Side-chain preferences of an antibody Fv modelled against citrate lyase acyl carrier protein

The binder covered a set of strands on the citrate lyase acyl carrier protein of Eubacteriales, together with adjoining loops and parts of nearby helices. This surface mixed aromatic, polar and charged side chains. All complexes were modelled, and all binding outcomes were predicted from them rather than measured.

Target sequence: MRMTGHAGFDKPQDCSVTVTLRDAGGVEIFLQSKQEKLFGGAIRSCAESCLEELGVENALVEIQDYGCLDFAIRARLKTAVRRARGAEHG

Starting Fv: VH: QVQLQESGPGLVKPSQTLSLTCSFSGFSLSSSDYILGWIRQPSGKGLEWLAYINWEGETAYNPSLKSRLTISKDTSKNQVSLKITSVTAADTAVYFCARYITIRFDYWGQGTLVTVSS VL: DIQMTQSTSSLSASVGDRVTITCRASQRINNALAWYQQKPGKAVKLLIYYAKRLESGVPSRFSGSGSGTDYTLTISSLQQEDFATYFCQQKFGLTFTFGQGTKLEIK

A model of the two together, with the target as the first chain:
Amino acid sequence: MRMTGHAGFDKPQDCSVTVTLRDAGGVEIFLQSKQEKLFGGAIRSCAESCLEELGVENALVEIQDYGCLDFAIRARLKTAVRRARGAEHG
Amino acid sequence: QVQLQESGPGLVKPSQTLSLTCSFSGFSLSSSDYILGWIRQPSGKGLEWLAYINWEGETAYNPSLKSRLTISKDTSKNQVSLKITSVTAADTAVYFCARYITIRFDYWGQGTLVTVSS
Amino acid sequence: DIQMTQSTSSLSASVGDRVTITCRASQRINNALAWYQQKPGKAVKLLIYYAKRLESGVPSRFSGSGSGTDYTLTISSLQQEDFATYFCQQKFGLTFTFGQGTKLEIK
């Protein structure tokens, strides 16, 4: 039923990450960042690496970056994937 | 299936506090990490975002209205509430509850009309 | 704050027509844009997000295009049920703003 997971919040120095698991289509990453021209490639690479480690093959991945650090982006991604796979908040 | 239902007073007198409740089903804030928000539409006008809240209780408000708005949740009842203090005729609108997911509101209630009568 | 402008407040068309509705942002919004359909007395319906991505369950006659500040919703072959008001909405920053709406009337 719920193939979508979200983590983070729309606030300064955070990011909002949504993962929607799919049956096909590979990984698509939509990145919204004021830093996209300078750091968009690095952010995308970080996300792709994280998704590969988690075994995510087909997903829509939406990232709104408000100044988030790479380790925080990875943490939000891991949480979003876990929630898309059916995990609940504690 | 996802459903959202607004509940409000219908009529409110100027200077009073307007209270709205959104009851939802088909998802849980704690299980899906969706965000619930409020949007209003004055008669014949466009849509205006008011506020939203996540399962942890983090909130965001429209800055132009922030001083008069309070959004809250009751996760055990699957409800989100909005209060607007010191209402005037300008607060007359249809009020919508909607579910937010990254940049968009994917499910909306049918709306409830609130009239501020002087 | 980012203002969204829909310069056409209403337009008329016939069933089968190709219809185009435009939306302009006061600054570049990097495709952080959604389109909605509103019918009187009914829940608002999400059609398009990220400017071009079709929401699940929305008919393929709906499509979105544009970039930067200028965005377009297209209905390739207008159907009777498409009579409605259409809004754009941005979320590039920390707040939401909506266009004023374009009412589509069927001749």

Binder residues are marked HC (heavy chain) or LC (light chain), and unmarked residues belong to the target. Numbering is sequential along each chain. Each step was built on, and compared with, the best design so far, called the template.

1. Per the model, HC I101S/I103H probably lowered affinity sharply. In CDR-H3, HC Ile101 had rested against Thr18 and HC Ile103 against Gln64, both on strands. The variant could not be placed reliably. Polar replacements may have removed useful packing, although their separate effects were unresolved.

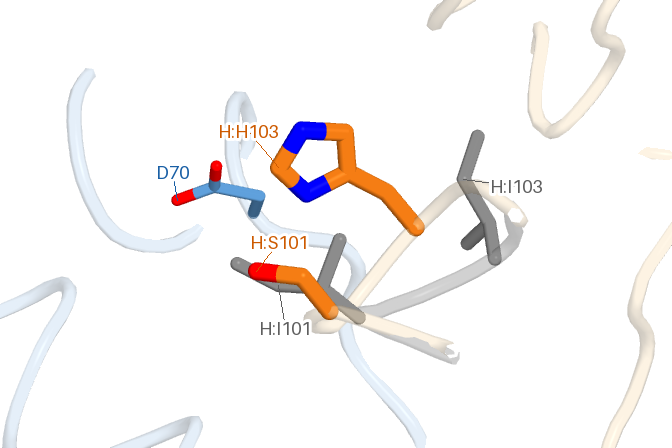
HC I101S/I103H near Asp70, with the old binder laid onto the new pose; old side chains are gray, new ones orange and target residues blue. Here and below, any dashes link polar atoms that lie close in one sampled model; the text follows the consensus of the predictions, so the two can differ.

2. With HC T102E and LC Y50F, the binder likely ranked far below the template. HC Thr102 had hydrogen-bonded to Thr18 and lain against Glu62 and Gln64, while LC Tyr50 had touched Phe30 and Gln32 and hydrogen-bonded to Glu62. No dependable pose emerged, but repulsion between the new glutamate and Glu62 was a plausible contributor.

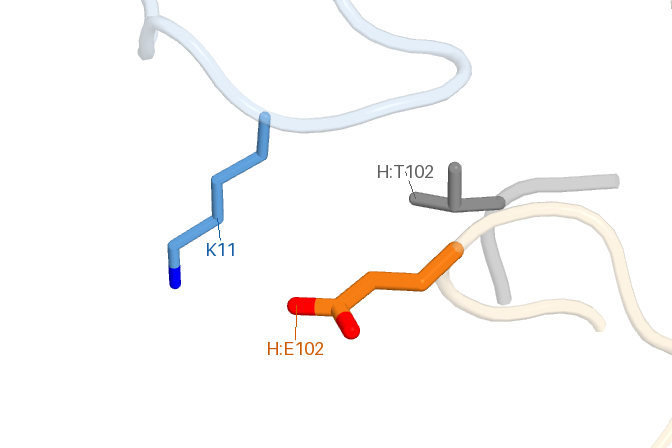
HC T102E near Lys11, with the old binder superposed.

3. The HC Y52M/E58Y variant was predicted to lose much of its affinity. Both original CDR-H2 residues had pressed against the loop residue Phe9, with HC Tyr52 hydrogen-bonding to Asp10 and HC Glu58 forming a salt bridge with Lys11. The new arrangement was uncertain, but neither replacement could reproduce its predecessor's polar interaction, which may explain the loss.

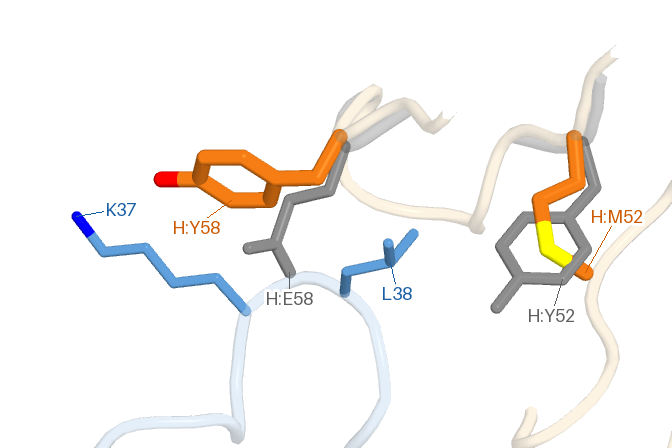
HC Y52M/E58Y near Lys37 and Leu38, with the old binder superposed.

4. Carrying HC D33V/A60G, the binder was expected to be far weaker than the template. HC Asp33 had touched His6, paired with Arg83 and hydrogen-bonded to His89, and HC Ala60 had met Phe9. The changes removed a charge and a contacting methyl group, but without a trustworthy pose neither could be singled out.

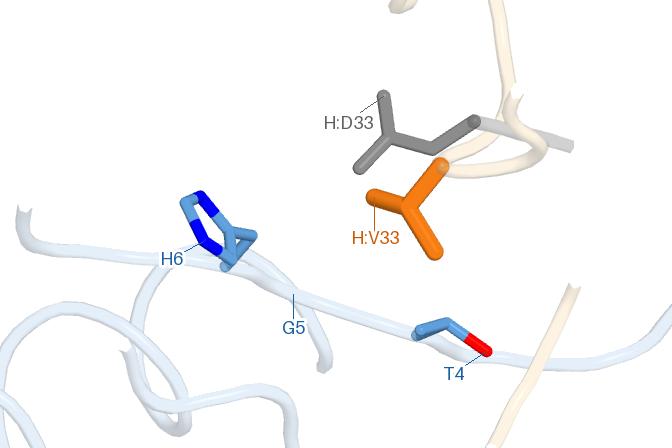
HC D33V near Thr4, Gly5 and His6, with the old binder superposed.

5. Modelling judged HC S32W/R104Q strongly detrimental. HC Ser32 had made no steady contact, whereas HC Arg104 had formed a salt bridge with Glu62. The complex was poorly defined, so loss of that charge pair and crowding by tryptophan both remained possible causes.

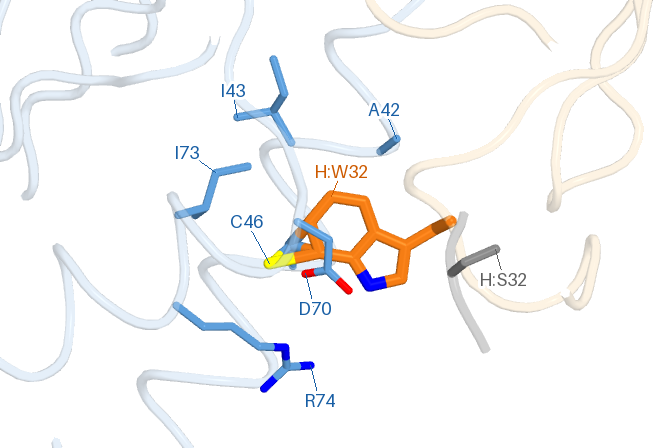
HC S32W near Ile43, Cys46, Ile73 and Arg74, with the old binder superposed.

6. The computed effect of HC S30T and LC Y50D on binding was highly unfavorable. HC Ser30 had only grazed Glu88 and His89. No reliable pose was found, but LC Asp50 would have withdrawn an aromatic partner from Phe30 and brought a like charge toward Glu62.

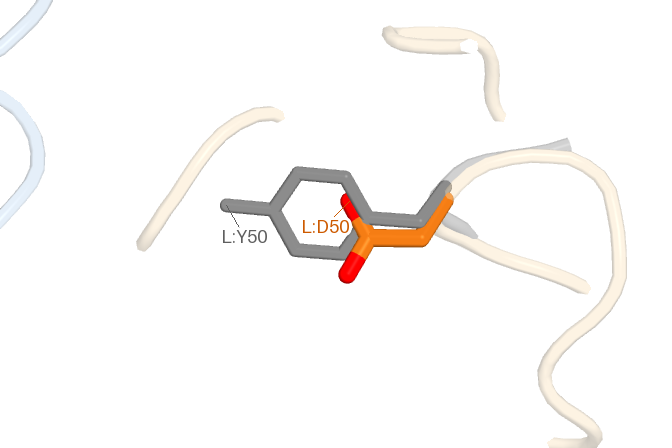
LC Y50D, with the old binder superposed and no target residue close enough to draw.

7. According to the model, HC S30T/D33V probably raised affinity greatly, and this design became the template. In CDR-H1, HC Val33 packed against Thr4 and Gly5 instead of His6, Arg83 and His89, while HC Thr30 made no steady contact. HC Ile35 lost Phe9, and HC Trp55 lost His89. A small nonpolar group on the strand may have been worth more than the salt bridge, although neither change was tested alone. Their earlier appearances pointed suspicion at HC A60G and LC Y50D in steps 4 and 6.

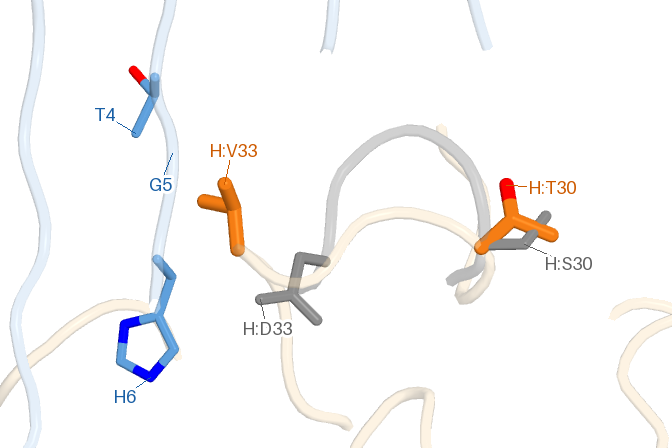
HC S30T/D33V near Thr4, Gly5 and His6, with the old binder superposed.

8. With HC W55D and LC L94Y, the binder was predicted to rank alongside the template, which was retained. HC Asp55 gave up the tryptophan's packing against Arg83, and HC Tyr100 lost its hydrogen bond to Asp10. LC Tyr94 covered Asp10, Lys11, Pro12 and Tyr66 just as leucine had. Both positions therefore seemed tolerant, unless opposing effects cancelled.

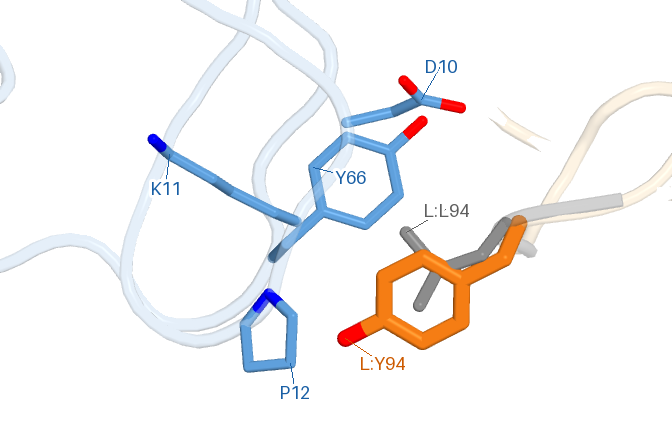
LC L94Y with Asp10, Lys11, Pro12 and Tyr66.

9. The variant with HC T102H and LC F92S suffered a large loss of computed affinity. HC Thr102 had fitted among Thr18, Glu62 and Gln64, and LC Phe92 had covered Gln32, Ser33 and Lys34. New contacts could not be assigned. Histidine may have been too bulky for the first site, or serine too small for the second.

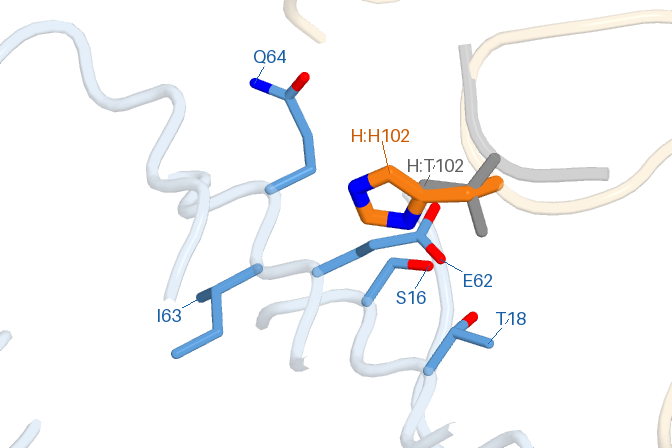
HC T102H with Ser16, Thr18, Glu62 and Gln64.

10. Carrying LC A32G/Y50I, the binder was modelled as stronger than the template and replaced it. LC Ile50 still packed against Phe30 and Glu62, without the tyrosine's hydrogen bond or Gln32 contact. LC Gly32 merely brushed Phe30 and Gln32, whereas alanine had packed against the latter. HC Ile103 moved from Gln64 to Phe30. Hydrogen bonds formed from HC Thr102 to Glu62 and from the LC Ile29 backbone to Gln32, while those from HC Tyr100 to Asp10 and LC Asn30 to the Leu31 backbone disappeared. Together, the smaller residues may have let the loops settle better onto the strands.

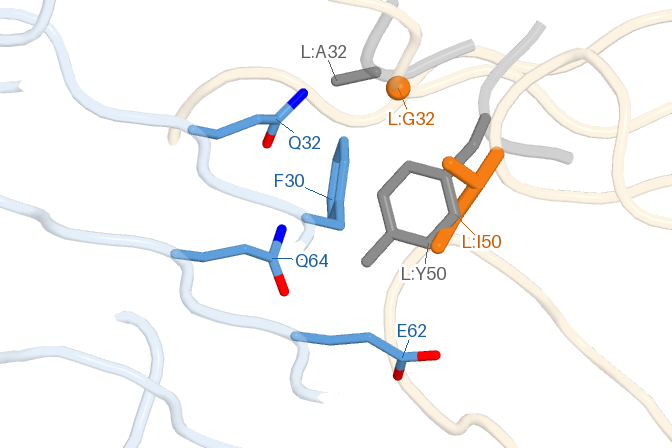
LC A32G/Y50I with Phe30, Gln32, Glu62 and Gln64.

11. The computed verdict on LC I29Q/Y49F was severely detrimental. LC Ile29 had engaged Gln32 through its backbone, and the framework residue LC Tyr49 had scarcely reached Glu62. The variant had no convincing pose, and these contacts did not explain so large a loss.

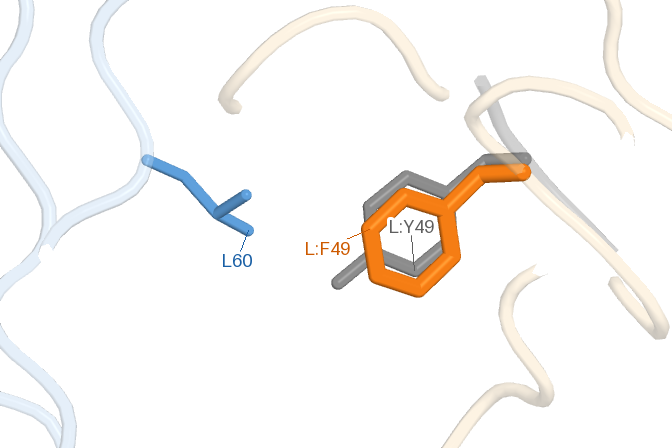
LC Y49F near Leu60, with the old binder superposed.

12. The predicted effect of HC N54M and LC G93Y on binding was unfavorable. HC Met54 kept the contact with Phe9. LC Tyr93 packed against Lys34 and Tyr66 but lacked glycine's backbone hydrogen bond to Tyr66. HC Ser32 also lost its hydrogen bond to the His6 backbone and its contact with Arg83, and HC Tyr52 left Phe9. The added bulk seemed to cost more interactions than it supplied.

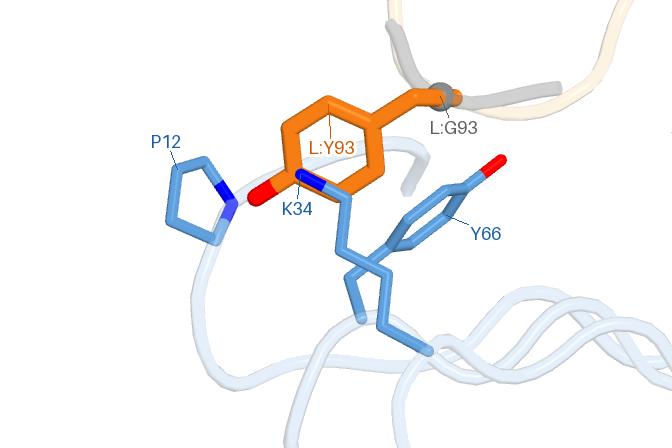
LC G93Y with Pro12, Lys34 and Tyr66.

13. In the model, LC N30W/N31F probably reduced affinity steeply. LC Asn30 had hydrogen-bonded to the helical Glu36, and LC Asn31 had lightly touched Phe30. Placement was uncertain, but two large aromatics may have broken that bond and crowded CDR-L1.

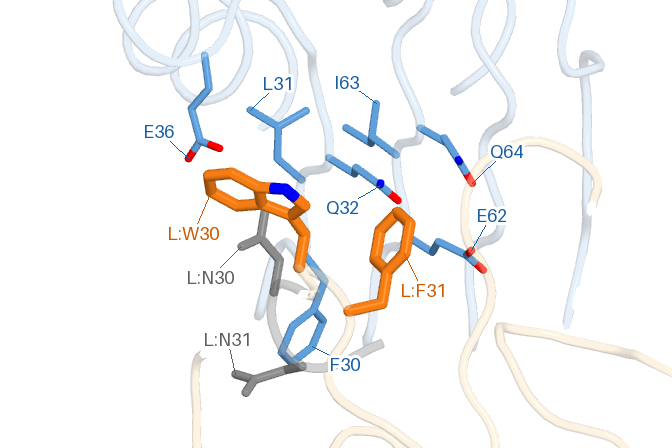
LC N30W/N31F near Phe30, Gln32, Glu36 and Glu62, with the old binder superposed.

14. With HC A60Y and LC K91D, the binder was expected to rank far below the template. LC Lys91 had formed a salt bridge with Asp10 and hydrogen bonds to Tyr66 and, through its backbone, Gln32. Although no secure pose resulted, charge reversal could have repelled Asp10, and tyrosine might not have fitted where HC Ala60 met Phe9.

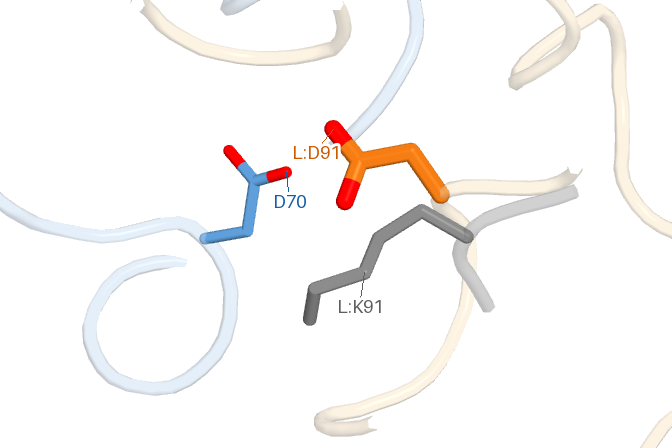
LC K91D near Asp70, with the old binder superposed.

15. The LC G32L/F92N variant lost a great deal of predicted affinity. LC Gly32 had skimmed Phe30 and Gln32, and LC Phe92 had leaned on Gln32. The new contacts were indeterminate. Leucine may have obstructed close approach, or asparagine may have failed to replace the aromatic packing.

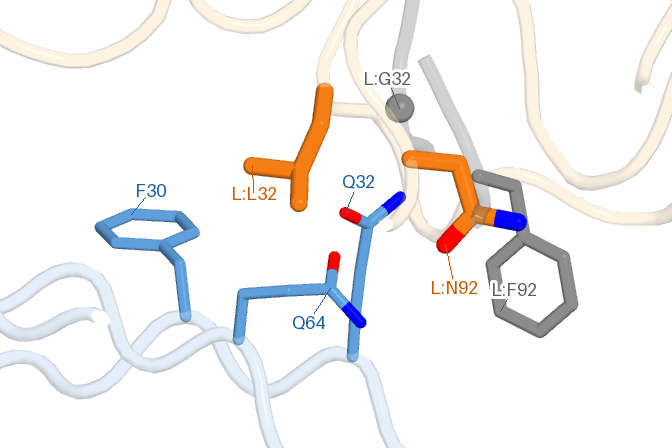
LC G32L/F92N with Phe30, Gln32 and Gln64.

The best design overall came from step 10 and carried HC S30T/D33V and LC A32G/Y50I. Its interface was confidently modelled, and it was predicted to bind far better than the starting Fv.

Final Fv: VH: QVQLQESGPGLVKPSQTLSLTCSFSGFSLTSSVYILGWIRQPSGKGLEWLAYINWEGETAYNPSLKSRLTISKDTSKNQVSLKITSVTAADTAVYFCARYITIRFDYWGQGTLVTVSS VL: DIQMTQSTSSLSASVGDRVTITCRASQRINNGLAWYQQKPGKAVKLLIYIAKRLESGVPSRFSGSGSGTDYTLTISSLQQEDFATYFCQQKFGLTFTFGQGTKLEIK

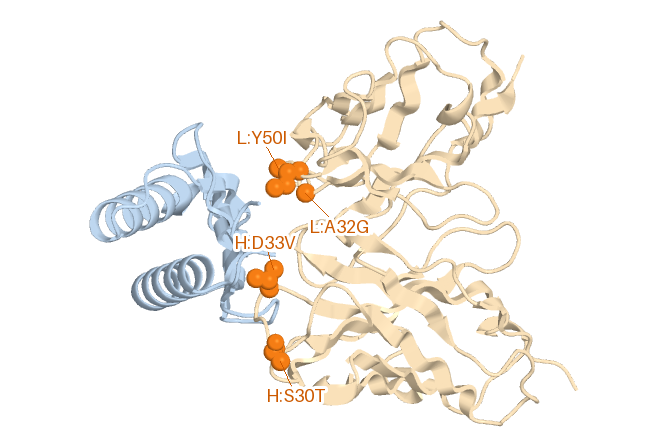
The whole final complex, with the target pale blue, the binder pale orange and side chains differing from the start as orange spheres.

The predictions favored compact nonpolar residues over the strands: HC Val33 against Thr4 and Gly5, and LC Ile50 against Phe30 and Glu62, with LC Gly32 leaving room nearby. They also favored keeping HC Thr102 between its two isoleucines, LC Phe92 on Gln32, and HC Tyr52 and HC Ala60 around Phe9. Charged target residues were best met by complementary partners: LC Lys91 for Asp10, HC Glu58 for Lys11, HC Arg104 for Glu62 and the hydrogen-bonding LC Asn30 for Glu36. Because changes always came in pairs, each preference remained an inference. On that basis, the predictions argued against new acidic groups near Asp10 or Glu62, and against added bulk at HC positions 60 and 102 or LC positions 30 to 32 and 93.